The surface that this antibody covered on its target, an interleukin-6 receptor subunit beta-like protein, consisted largely of loops, bordered by short pieces of helix and strand. It offered aromatic and aliphatic side chains, several charged groups and exposed stretches of backbone.

Target sequence: MLKLQFWLVQALVIFLTAESLGELLEPCGYISPESPVVQRGSNFTAVCVLKEKCMDYFHVNASYIVWKTNHFAVPKEQYAIVNRTASSVTFTNVGSLNVQLTCNILTYGQIEQNVYGINILSG

Starting antibody Fv, heavy and light variable domains: VH: EVKLVESGGGLVQPGGSLRLACATSGFTFSDYNMSWVRQPPGKALEWLGFILRELYHETTEYSASVKGRFTISRDNSQSSLYLQMNTLRAEDSATYYCARGAKYILGLLEYWGQGTLVTVSA VL: DIVMTQSPSSLAVSAGEKVTMNCKSSQSLLNEDSGLNSLAWYQQKPGQSPKLLIYWASTRHSGVPDRFTGSGSGTDFALTISSVQAEDLAVYYCKQYMKQLTFGGGTKLEIK

Predicted structure:
């Protein structure tokens, strides 16, 4: 009698946990370029583009994007809002480092959703 | 013990300015989003805006009723929140509360100060 | 903006009675991915600042007595007090956090 109910409850729990991790469903957007190799001392710009479906669902736009390197927020002075769907971030005089760059979006009711992540290699 | 104490309220003429402060203790201030909320005497609560925690680059948002006139700022080294109010109007008369946001739920106001009264009168 | 409408605006009951007050939003507060409703209830006793009672429509905040129950989903929500006590004299506000925050007009509860 309750086997279907148990399965539905299990699916809901899995769905809720995946939603809190931000990885079960397709990404809310992407970062371009995806696999950058940056020369030491050069400048680097990345663009995060949100999907319309995600913006509509969370009632947000590119002004809610937070850029992070290795889980730390990038200074806001390095951001630019390209348009309603996209934000750019610029790093100048890149040193020798291997950093994870993430695009995240602040959503009401839940502090943050990871949109996309890339690794930046500099040589 | 989480503690929030507002100060700086008082009587001010229309068109004037006033700066409110919220001194906090009992928690790591820089880890929390902070909001200002007001309540005119005998009336409902009205959210005015927030300032996000240090991790989110202290991004601010304002309600339409105060955007352009009020500025929220914070000093993490002093564990203090501020509200700069400019071009004050009679309808800005209210008790002003600071509130600490829940750490993991944007928009949930967990702890409140006792409020400071602002009266805008000719 | 999401408009929050509370009803009734006031009510009076005897101690020990059950009360239900309602909150209606102009837009759905249900996040369909999480199944969570971005609705909170606050209690404001006379001369005091607001106190968080309920969040996610039905989750009690720490220290809130079991007699307070939140319910509802989407656009229609309720706060129920199963056996009202003298210290429950207050104005009760619902608040949405699906977007920029808005409060309802409040329901004033008086004890006869």
């Amino acid at each position: 009698m309750l086997k279907l109910q148990f399965w539905l409850v299990q699916a809901l729990v899995i769905f809720l946990t995946a939603e809190s991790l931000g990885e079960l469903l397709e990404p809310c957007g992407y970062i371009s370029p995806e696999s950058p190799v940056v020369q030491r001392g050069s400048n680097f710009t990345a663009v995060c583009v949100l999907k319309e479906k995600c913006m509509d669902y969370f009632h947000v736009n590119a002004s809610y994007i937070v850029w992070k390197t290795n889980h730390f927020a990038v200074p806001k002075e390095q951001y630019a809002i390209v348009n309603r769907t996209a934000s750019s971030v610029t790093f100048t005089n890149v040193g020798s480092l291997n950093v994870q760059l993430t695009c995240n979006i602040l959503t009401y009711g839940q502090i943050e959703q990871n949109v996309y992540g890339i690794n930046i290699l500099s040589g | 013990e989480v503690k929030l104490v507002e100060s700086g309220g008082g009587l001010v003429q229309p068109g004037g300015s006033l700066r409110l402060a919220c001194a906090t203790s009992g928690f790591t201030f820089s880890d929390y989003n902070m909001s200002w909320v007001r309540q005119p005497p005998g009336k409902a609560l009205e959210w005015l805006g927030f300032i996000l925690r240090e991790l989110y680059h202290e991004t601010t948002e304002y309600s339409a009723s105060v955007k352009g006139r009020f500025t929220i700022s914070r000093d993490n080294s002093q564990s203090s929140l501020y509200l700069q109010m400019n071009t004050l109007r009679a309808e800005d008369s209210a008790t002003y509360y600071c509130a600490r946001g829940a750490k993991y739920i944007l928009g949930l106001l967990e702890y409140w100060g006792q409020g400071t009264l602002v009266t805008v009168s000719a | 903006d999401i408009v929050m409408t509370q009803s009734p605006s006031s009510l009076a009951v005897s101690a020990g009675e059950k009360v239900t007050m309602n909150c209606k939003s102009s837009q759905s507060l249900l996040n369909e991915d999480s199944g969570l409703n971005s609705l909170a209830w606050y209690q404001q006793k006379p001369g005091q600042s607001p106190k968080l009672l309920i969040y996610w429509a039905s989750t009690r905040h720490s220290g809130v007595p079991d007699r307070f129950t939140g319910s509802g989903s989407g656009t229609d929500f309720a706060l129920t007090i199963s056996s009202v006590q003298a210290e429950d004299l207050a104005v009760y506000y619902c608040k949405q956090y699906m977007k920029q925050l808005t409060f309802g007009g409040g329901t004033k509860l008086e004890i006869k």

Residues are numbered sequentially along each chain, not by an antibody convention. All structures and binding outcomes described here came from computation, and none was measured.

In the starting model, heavy-chain Leu106 lay against target Thr107 and Tyr108 and shared a backbone hydrogen bond with Gly109. Heavy-chain Tyr56 rested on target Val66, Leu106 and Glu112, while the light chain reached target Tyr57, His59, Tyr108 and Gly109. Each round mutated the best design so far, called the reference, and was compared with it.

## Round 1: Light-chain 32 and 34

Mutating light-chain glutamate 32 to arginine and serine 34 to glutamine gave a predicted gain. Both original residues had only grazed the target. Arg32 now hydrogen-bonded through its backbone to target Tyr57, and the longer Gln34 lay against target Gln110 and bonded to the backbone of Ile111. Between them, light-chain Asp33 shifted from target Tyr57 to Phe58. The added reach plausibly helped, although neither mutation was tested alone. Both entered the reference.

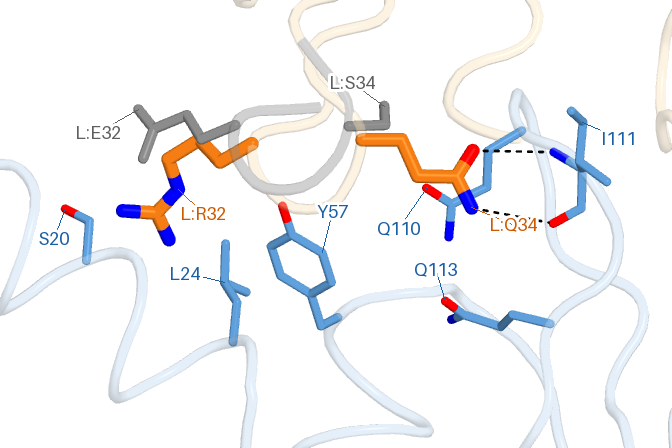
Light-chain glutamate 32 to arginine and serine 34 to glutamine near target Tyr57, Gln110 and Ile111, with the old binder laid onto the new pose, old side chains gray, new ones orange and target residues blue. In every panel, a dashed line is a polar contact in that particular model; the text follows the consensus of the predictions, so the two can differ.

## Round 2: Light-chain 56 and 100

Light-chain tryptophan 56 to threonine, with glutamine 100 to leucine, left predicted binding about the same. The small threonine gave up the tryptophan's contact with target Ile111, while Leu100 and its neighbor Leu101 settled against target Tyr108. Heavy-chain hydrogen bonds to target Tyr64, Tyr79 and Gly109 also disappeared. The new hydrophobic packing may have offset these losses, and the reference stayed as it was.

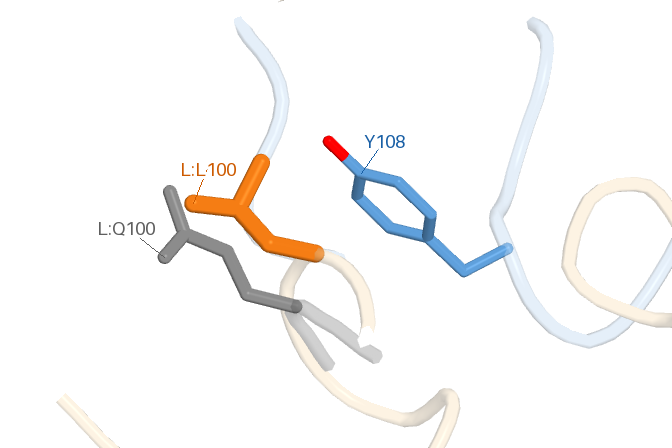
Light-chain glutamine 100 to leucine beside target Tyr108.

## Round 3: Light-chain 32, 100 and 101

Light-chain arginine 32 to glutamine, glutamine 100 to leucine and leucine 101 to methionine together produced a large predicted loss. In the reference, Arg32 had bonded to target Tyr57, and the other two had skimmed Tyr108. The variant could not be placed reliably on the target, so no contacts explained the loss or singled out a mutation. It was set aside.

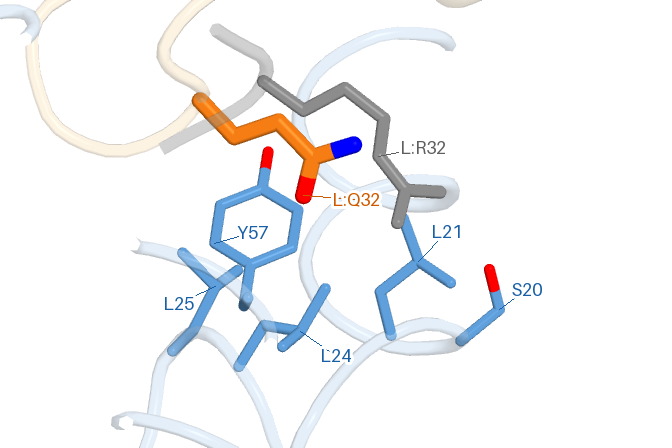
Light-chain arginine 32 to glutamine near target Leu21, Leu24, Leu25 and Tyr57.

## Round 4: Heavy-chain 104

Heavy-chain tyrosine 104 to arginine made no appreciable difference to predicted binding. Arginine kept the backbone hydrogen bond to target Glu112, added a salt bridge to it and packed against Ile111. However, it also brought a positive charge close to target Lys68, and heavy-chain Leu106 lost its backbone bond to target Gly109. These costs may have cancelled the benefit, since a salt bridge's worth depends on its surroundings. The mutation was not adopted in this round.

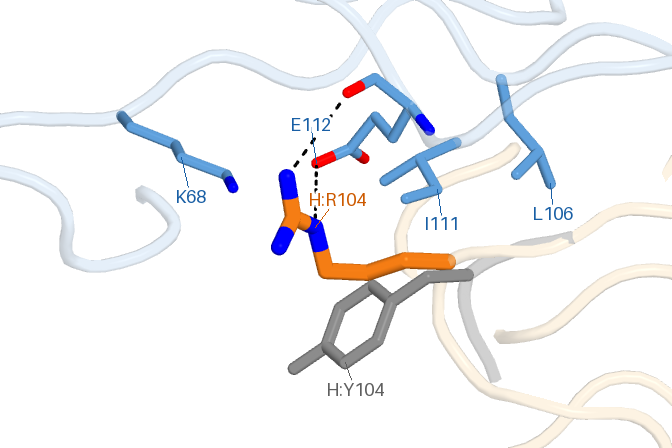
Heavy-chain tyrosine 104 to arginine among target Lys68, Leu106, Ile111 and Glu112.

## Round 5: Heavy-chain 106

With heavy-chain leucine 106 mutated to histidine, the antibody was predicted to bind more weakly. Leucine had nestled among target Tyr64, Leu106, Thr107 and Tyr108, with its backbone bonded to Gly109. The variant yielded no dependable structure of the complex, but a flat, more polar ring probably suited this largely hydrophobic site less well. Leucine was retained.

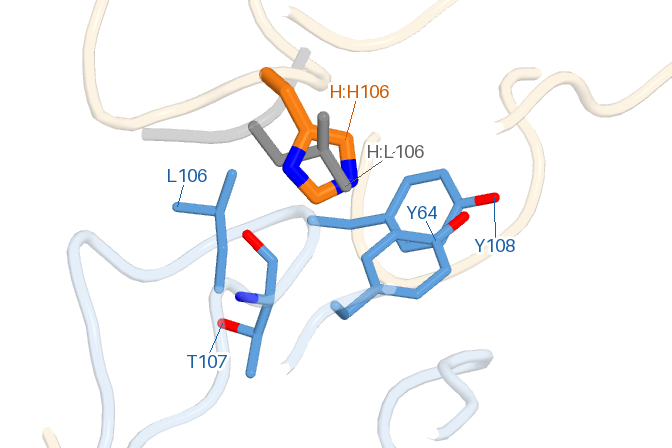
Heavy-chain leucine 106 to histidine among target Tyr64, Leu106, Thr107 and Tyr108.

## Round 6: Heavy-chain 56 and light-chain 34

Combining heavy-chain tyrosine 56 to isoleucine with light-chain glutamine 34 to arginine led to a predicted loss. The tyrosine had covered target Tyr64, Ile65, Val66 and Leu106 and hydrogen-bonded to Glu112, while the glutamine had bonded to the backbone of target Ile111. Isoleucine lacks tyrosine's broad ring and hydroxyl, and arginine is charged and longer than glutamine. Either change could have been responsible, as the variant's placement was uncertain. Neither was kept.

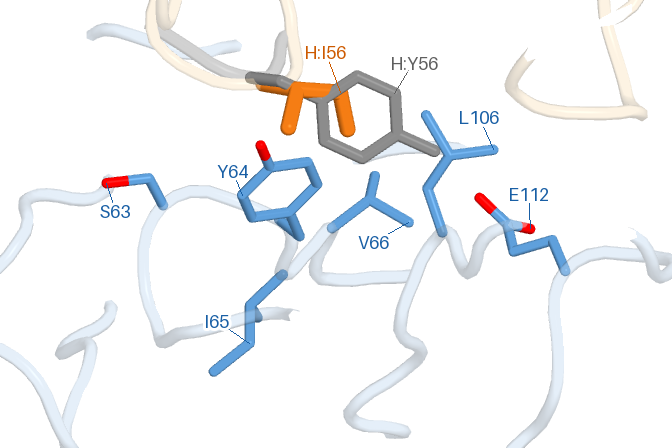
Heavy-chain tyrosine 56 to isoleucine near target Tyr64, Val66, Leu106 and Glu112, with the variant laid onto the earlier pose.

## Round 7: Heavy-chain 52, light-chain 32 and 38

A variant carrying heavy-chain leucine 52 to glutamine, light-chain arginine 32 to serine and light-chain serine 38 to alanine was predicted to bind more weakly. Leu52 had rested on target Tyr64, Arg32 had bonded to target Tyr57, and Ser38 to the backbone of target Gly109. Making a hydrophobic contact polar or removing a hydroxyl might have hurt, but without a trustworthy pose the cause remained open. The reference stood.

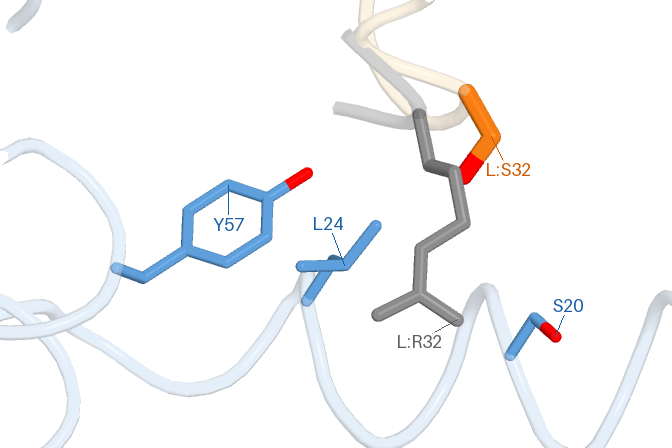
Light-chain arginine 32 to serine near target Ser20, Leu24 and Tyr57, with the variant laid onto the earlier pose.

## Round 8: Light-chain 98 and 100

Light-chain methionine 98 to arginine and glutamine 100 to aspartate brought a predicted gain. Methionine had made only glancing contact with target His59 and Tyr108, whereas arginine, a long hydrogen-bond donor, reached the backbone of target Tyr57. Asp100, like the glutamine before it, hardly met target Tyr108. The contacts suggested Arg98 as the likelier contributor, but no variant separated the two. Both were carried forward.

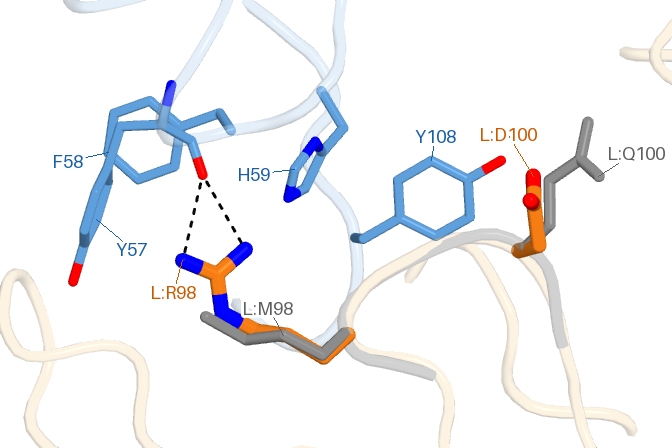
Light-chain methionine 98 to arginine and glutamine 100 to aspartate near target Tyr57, Phe58, His59 and Tyr108, with the old binder laid onto the new pose.

## Round 9: Light-chain 97

After mutation of light-chain tyrosine 97 to threonine, the design was predicted to bind more tightly. Tyrosine had leaned on target Gly109, whereas threonine formed a backbone-to-backbone hydrogen bond with it. Light-chain Asn31 also gained a bond to target Gln110, and light-chain Leu101 closed onto target Tyr108. Glycine leaves its backbone unusually accessible, and removing a bulky ring probably let the two main chains approach. Thr97 joined the reference.

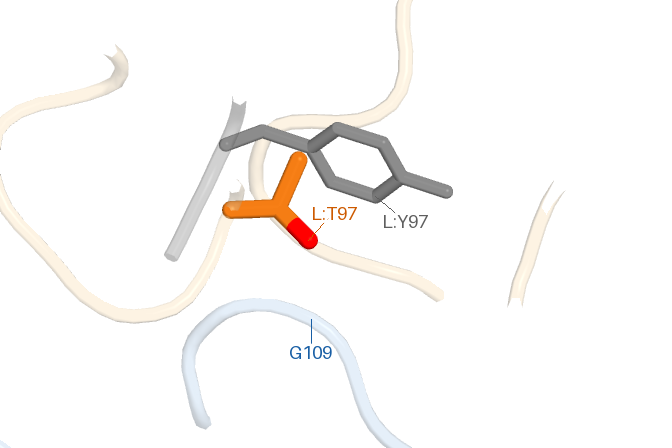
Light-chain tyrosine 97 to threonine beside target Gly109.

## Round 10: Heavy-chain 58 and 104, light-chain 33

Heavy-chain glutamate 58 to glycine, heavy-chain tyrosine 104 to arginine and light-chain aspartate 33 to asparagine together yielded a predicted gain. Asn33 stayed against target Phe58 and added a hydrogen bond to Gln113. Arg104 replaced a now loosely engaged tyrosine, making a backbone bond and a salt bridge with target Glu112, again near Lys68.

Position 58 had no lasting target contact in either form, but neighboring heavy-chain His57 gained bonds to the backbones of target Lys76 and Tyr79, perhaps because glycine loosened the loop. Arg104 alone had been neutral in an earlier background, so the gain could not be assigned to any one mutation. All three were carried forward.

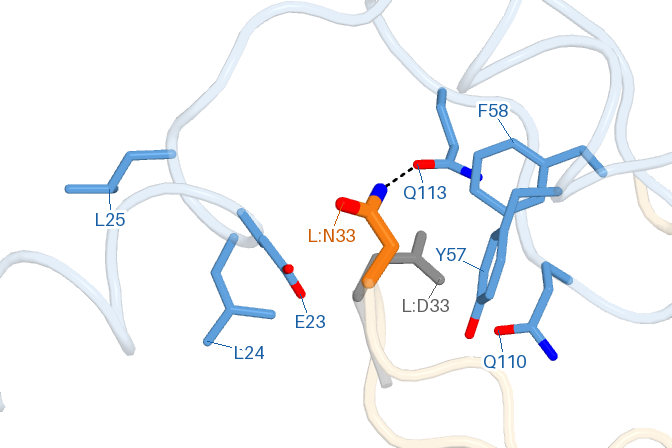
Light-chain aspartate 33 to asparagine near target Tyr57, Phe58, Gln110 and Gln113.

## Round 11: Light-chain 61 and 101

Light-chain histidine 61 to phenylalanine and leucine 101 to proline left the prediction essentially unchanged. Position 61 made no steady contact before or after. Proline gave up most of leucine's packing against target Tyr108, and light-chain contacts with target Gln110 and Gln113 were lost elsewhere. The contacts did not explain why this cost so little. The reference was kept.

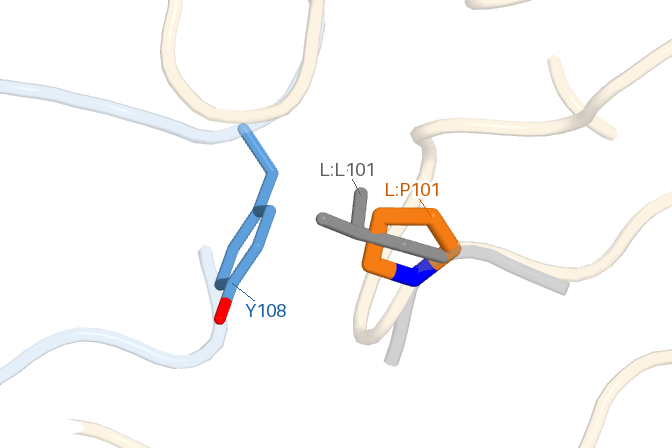
Light-chain leucine 101 to proline beside target Tyr108.

## Round 12: Heavy-chain 106

Heavy-chain leucine 106 to tyrosine caused a large predicted loss. Leucine had still occupied the site formed by target Tyr64, Leu106, Thr107 and Tyr108, and no credible binding arrangement emerged with tyrosine. The larger, rigid ring may have been too bulky for that space, which could also have disturbed the backbone bond to target Gly109. The variant was discarded.

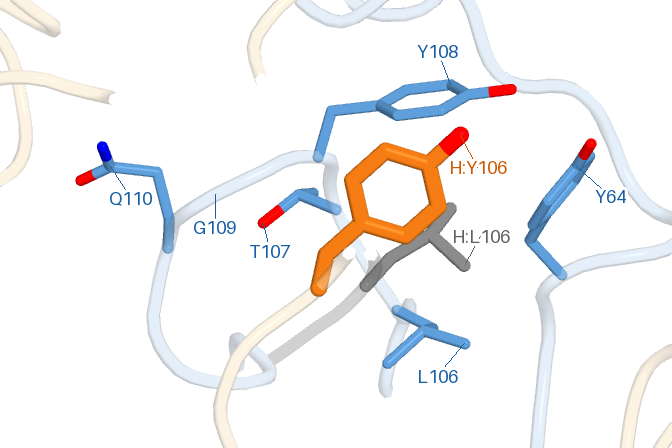
Heavy-chain leucine 106 to tyrosine near target Tyr64 and Leu106 through Gln110, with the variant laid onto the earlier pose.

## Round 13: Heavy-chain 106 and light-chain 97

With heavy-chain leucine 106 to glutamate and light-chain threonine 97 to isoleucine, the antibody was predicted to bind far more weakly. Both original residues had made backbone bonds to target Gly109. Burying a carboxylate among hydrophobic groups is generally costly, and isoleucine might have crowded the glycine. The model gave no reliable pose to distinguish these possibilities, and neither mutation was kept.

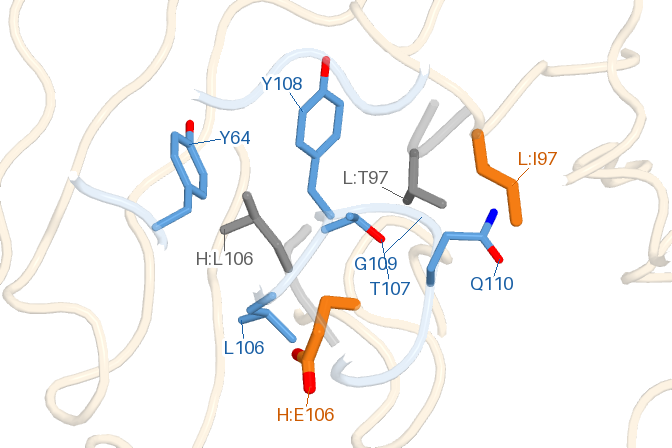
Heavy-chain leucine 106 to glutamate and light-chain threonine 97 to isoleucine near target Tyr64, Tyr108 and Gly109.

## Round 14: Heavy-chain 104 and 106

Heavy-chain arginine 104 to lysine, paired with leucine 106 to phenylalanine, resulted in a large predicted loss. Arginine had engaged target Glu112, and leucine the site beside target Tyr64, but their replacements' contacts could not be established. Lysine preserved the charge and phenylalanine the hydrophobicity, which suggested that shape mattered. A poorly fitting ring would agree with rounds 5 and 12, although lysine may have contributed. The reference was unchanged.

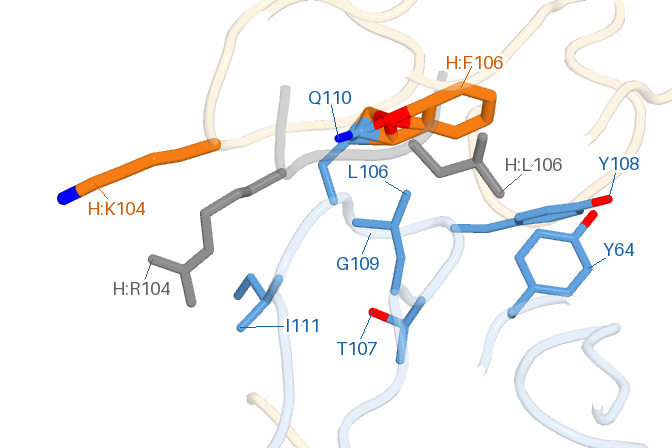
Heavy-chain arginine 104 to lysine and leucine 106 to phenylalanine near target Tyr64 and Leu106 through Ile111.

## Round 15: Light-chain 56

The variant with light-chain tryptophan 56 mutated to tyrosine was predicted to bind more weakly. Tryptophan had hydrogen-bonded to the backbone of target Gly109 and lain against Ile111, whereas tyrosine merely brushed that loop. It apparently could not reproduce the indole's geometry, and tryptophan was retained. Threonine had been tolerated here in round 2, but alongside another mutation and in an earlier reference, so the indole's value may have depended on context.

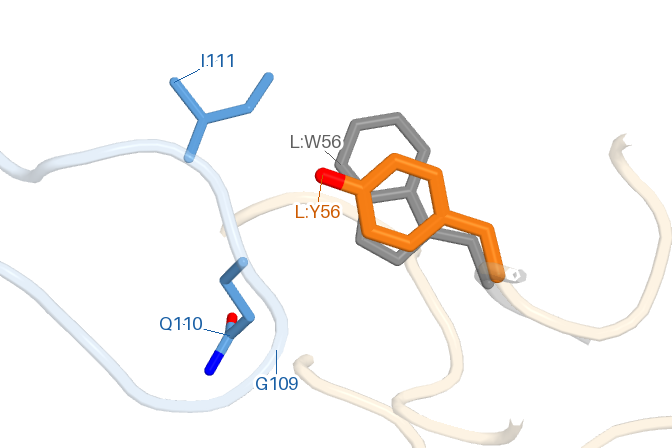
Light-chain tryptophan 56 to tyrosine beside target Gly109, Gln110 and Ile111.

## The resulting design

The best design was the reference established in round 10. It had a confidently modelled interface and was predicted to bind far more tightly than the start. It carried heavy-chain Gly58 and Arg104, together with light-chain Arg32, Asn33, Gln34, Thr97, Arg98 and Asp100.

Final sequence: VH: EVKLVESGGGLVQPGGSLRLACATSGFTFSDYNMSWVRQPPGKALEWLGFILRELYHGTTEYSASVKGRFTISRDNSQSSLYLQMNTLRAEDSATYYCARGAKRILGLLEYWGQGTLVTVSA VL: DIVMTQSPSSLAVSAGEKVTMNCKSSQSLLNRNQGLNSLAWYQQKPGQSPKLLIYWASTRHSGVPDRFTGSGSGTDFALTISSVQAEDLAVYYCKQTRKDLTFGGGTKLEIK

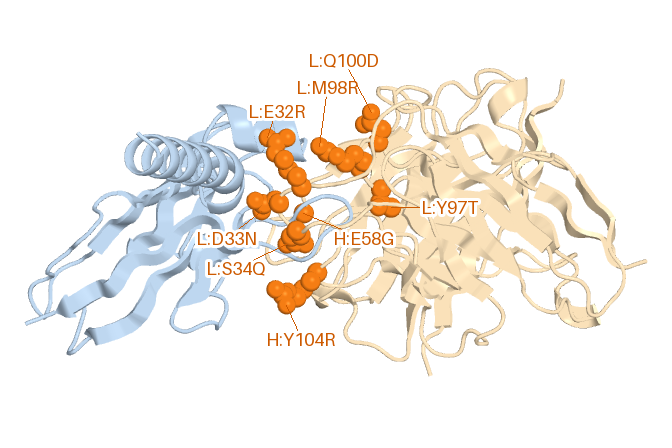
The whole final complex, with the target pale blue, the binder pale orange and side chains that differ from the start as orange spheres.

The predictions favored a binder that gripped the target loop from Leu106 to Glu112 with both chains, making extensive use of its backbone. At the center they favored leucine at heavy-chain 106, a small residue such as threonine at light-chain 97 and tryptophan at light-chain 56, all hydrogen-bonded to target Gly109. Alongside, hydrophobic and aromatic side chains at heavy-chain 50, 52 and 56 covered the patch around target Tyr64.

At the rim, predicted gains accompanied polar side chains with reach or hydrogen-bond donors, though only in combinations. These were arginine at light-chain 32 and 98 near target Tyr57, the former also pairing with Glu23 in the final model, amides at light-chain 33 and 34 near target Gln113, and arginine at heavy-chain 104 opposite target Glu112.

The predictions argued against a ring, and probably a charge, at heavy-chain 106, and against tyrosine at light-chain 56 or 97. They also gave no reason to count on a salt bridge alone when a like charge, here target Lys68, lay beside it.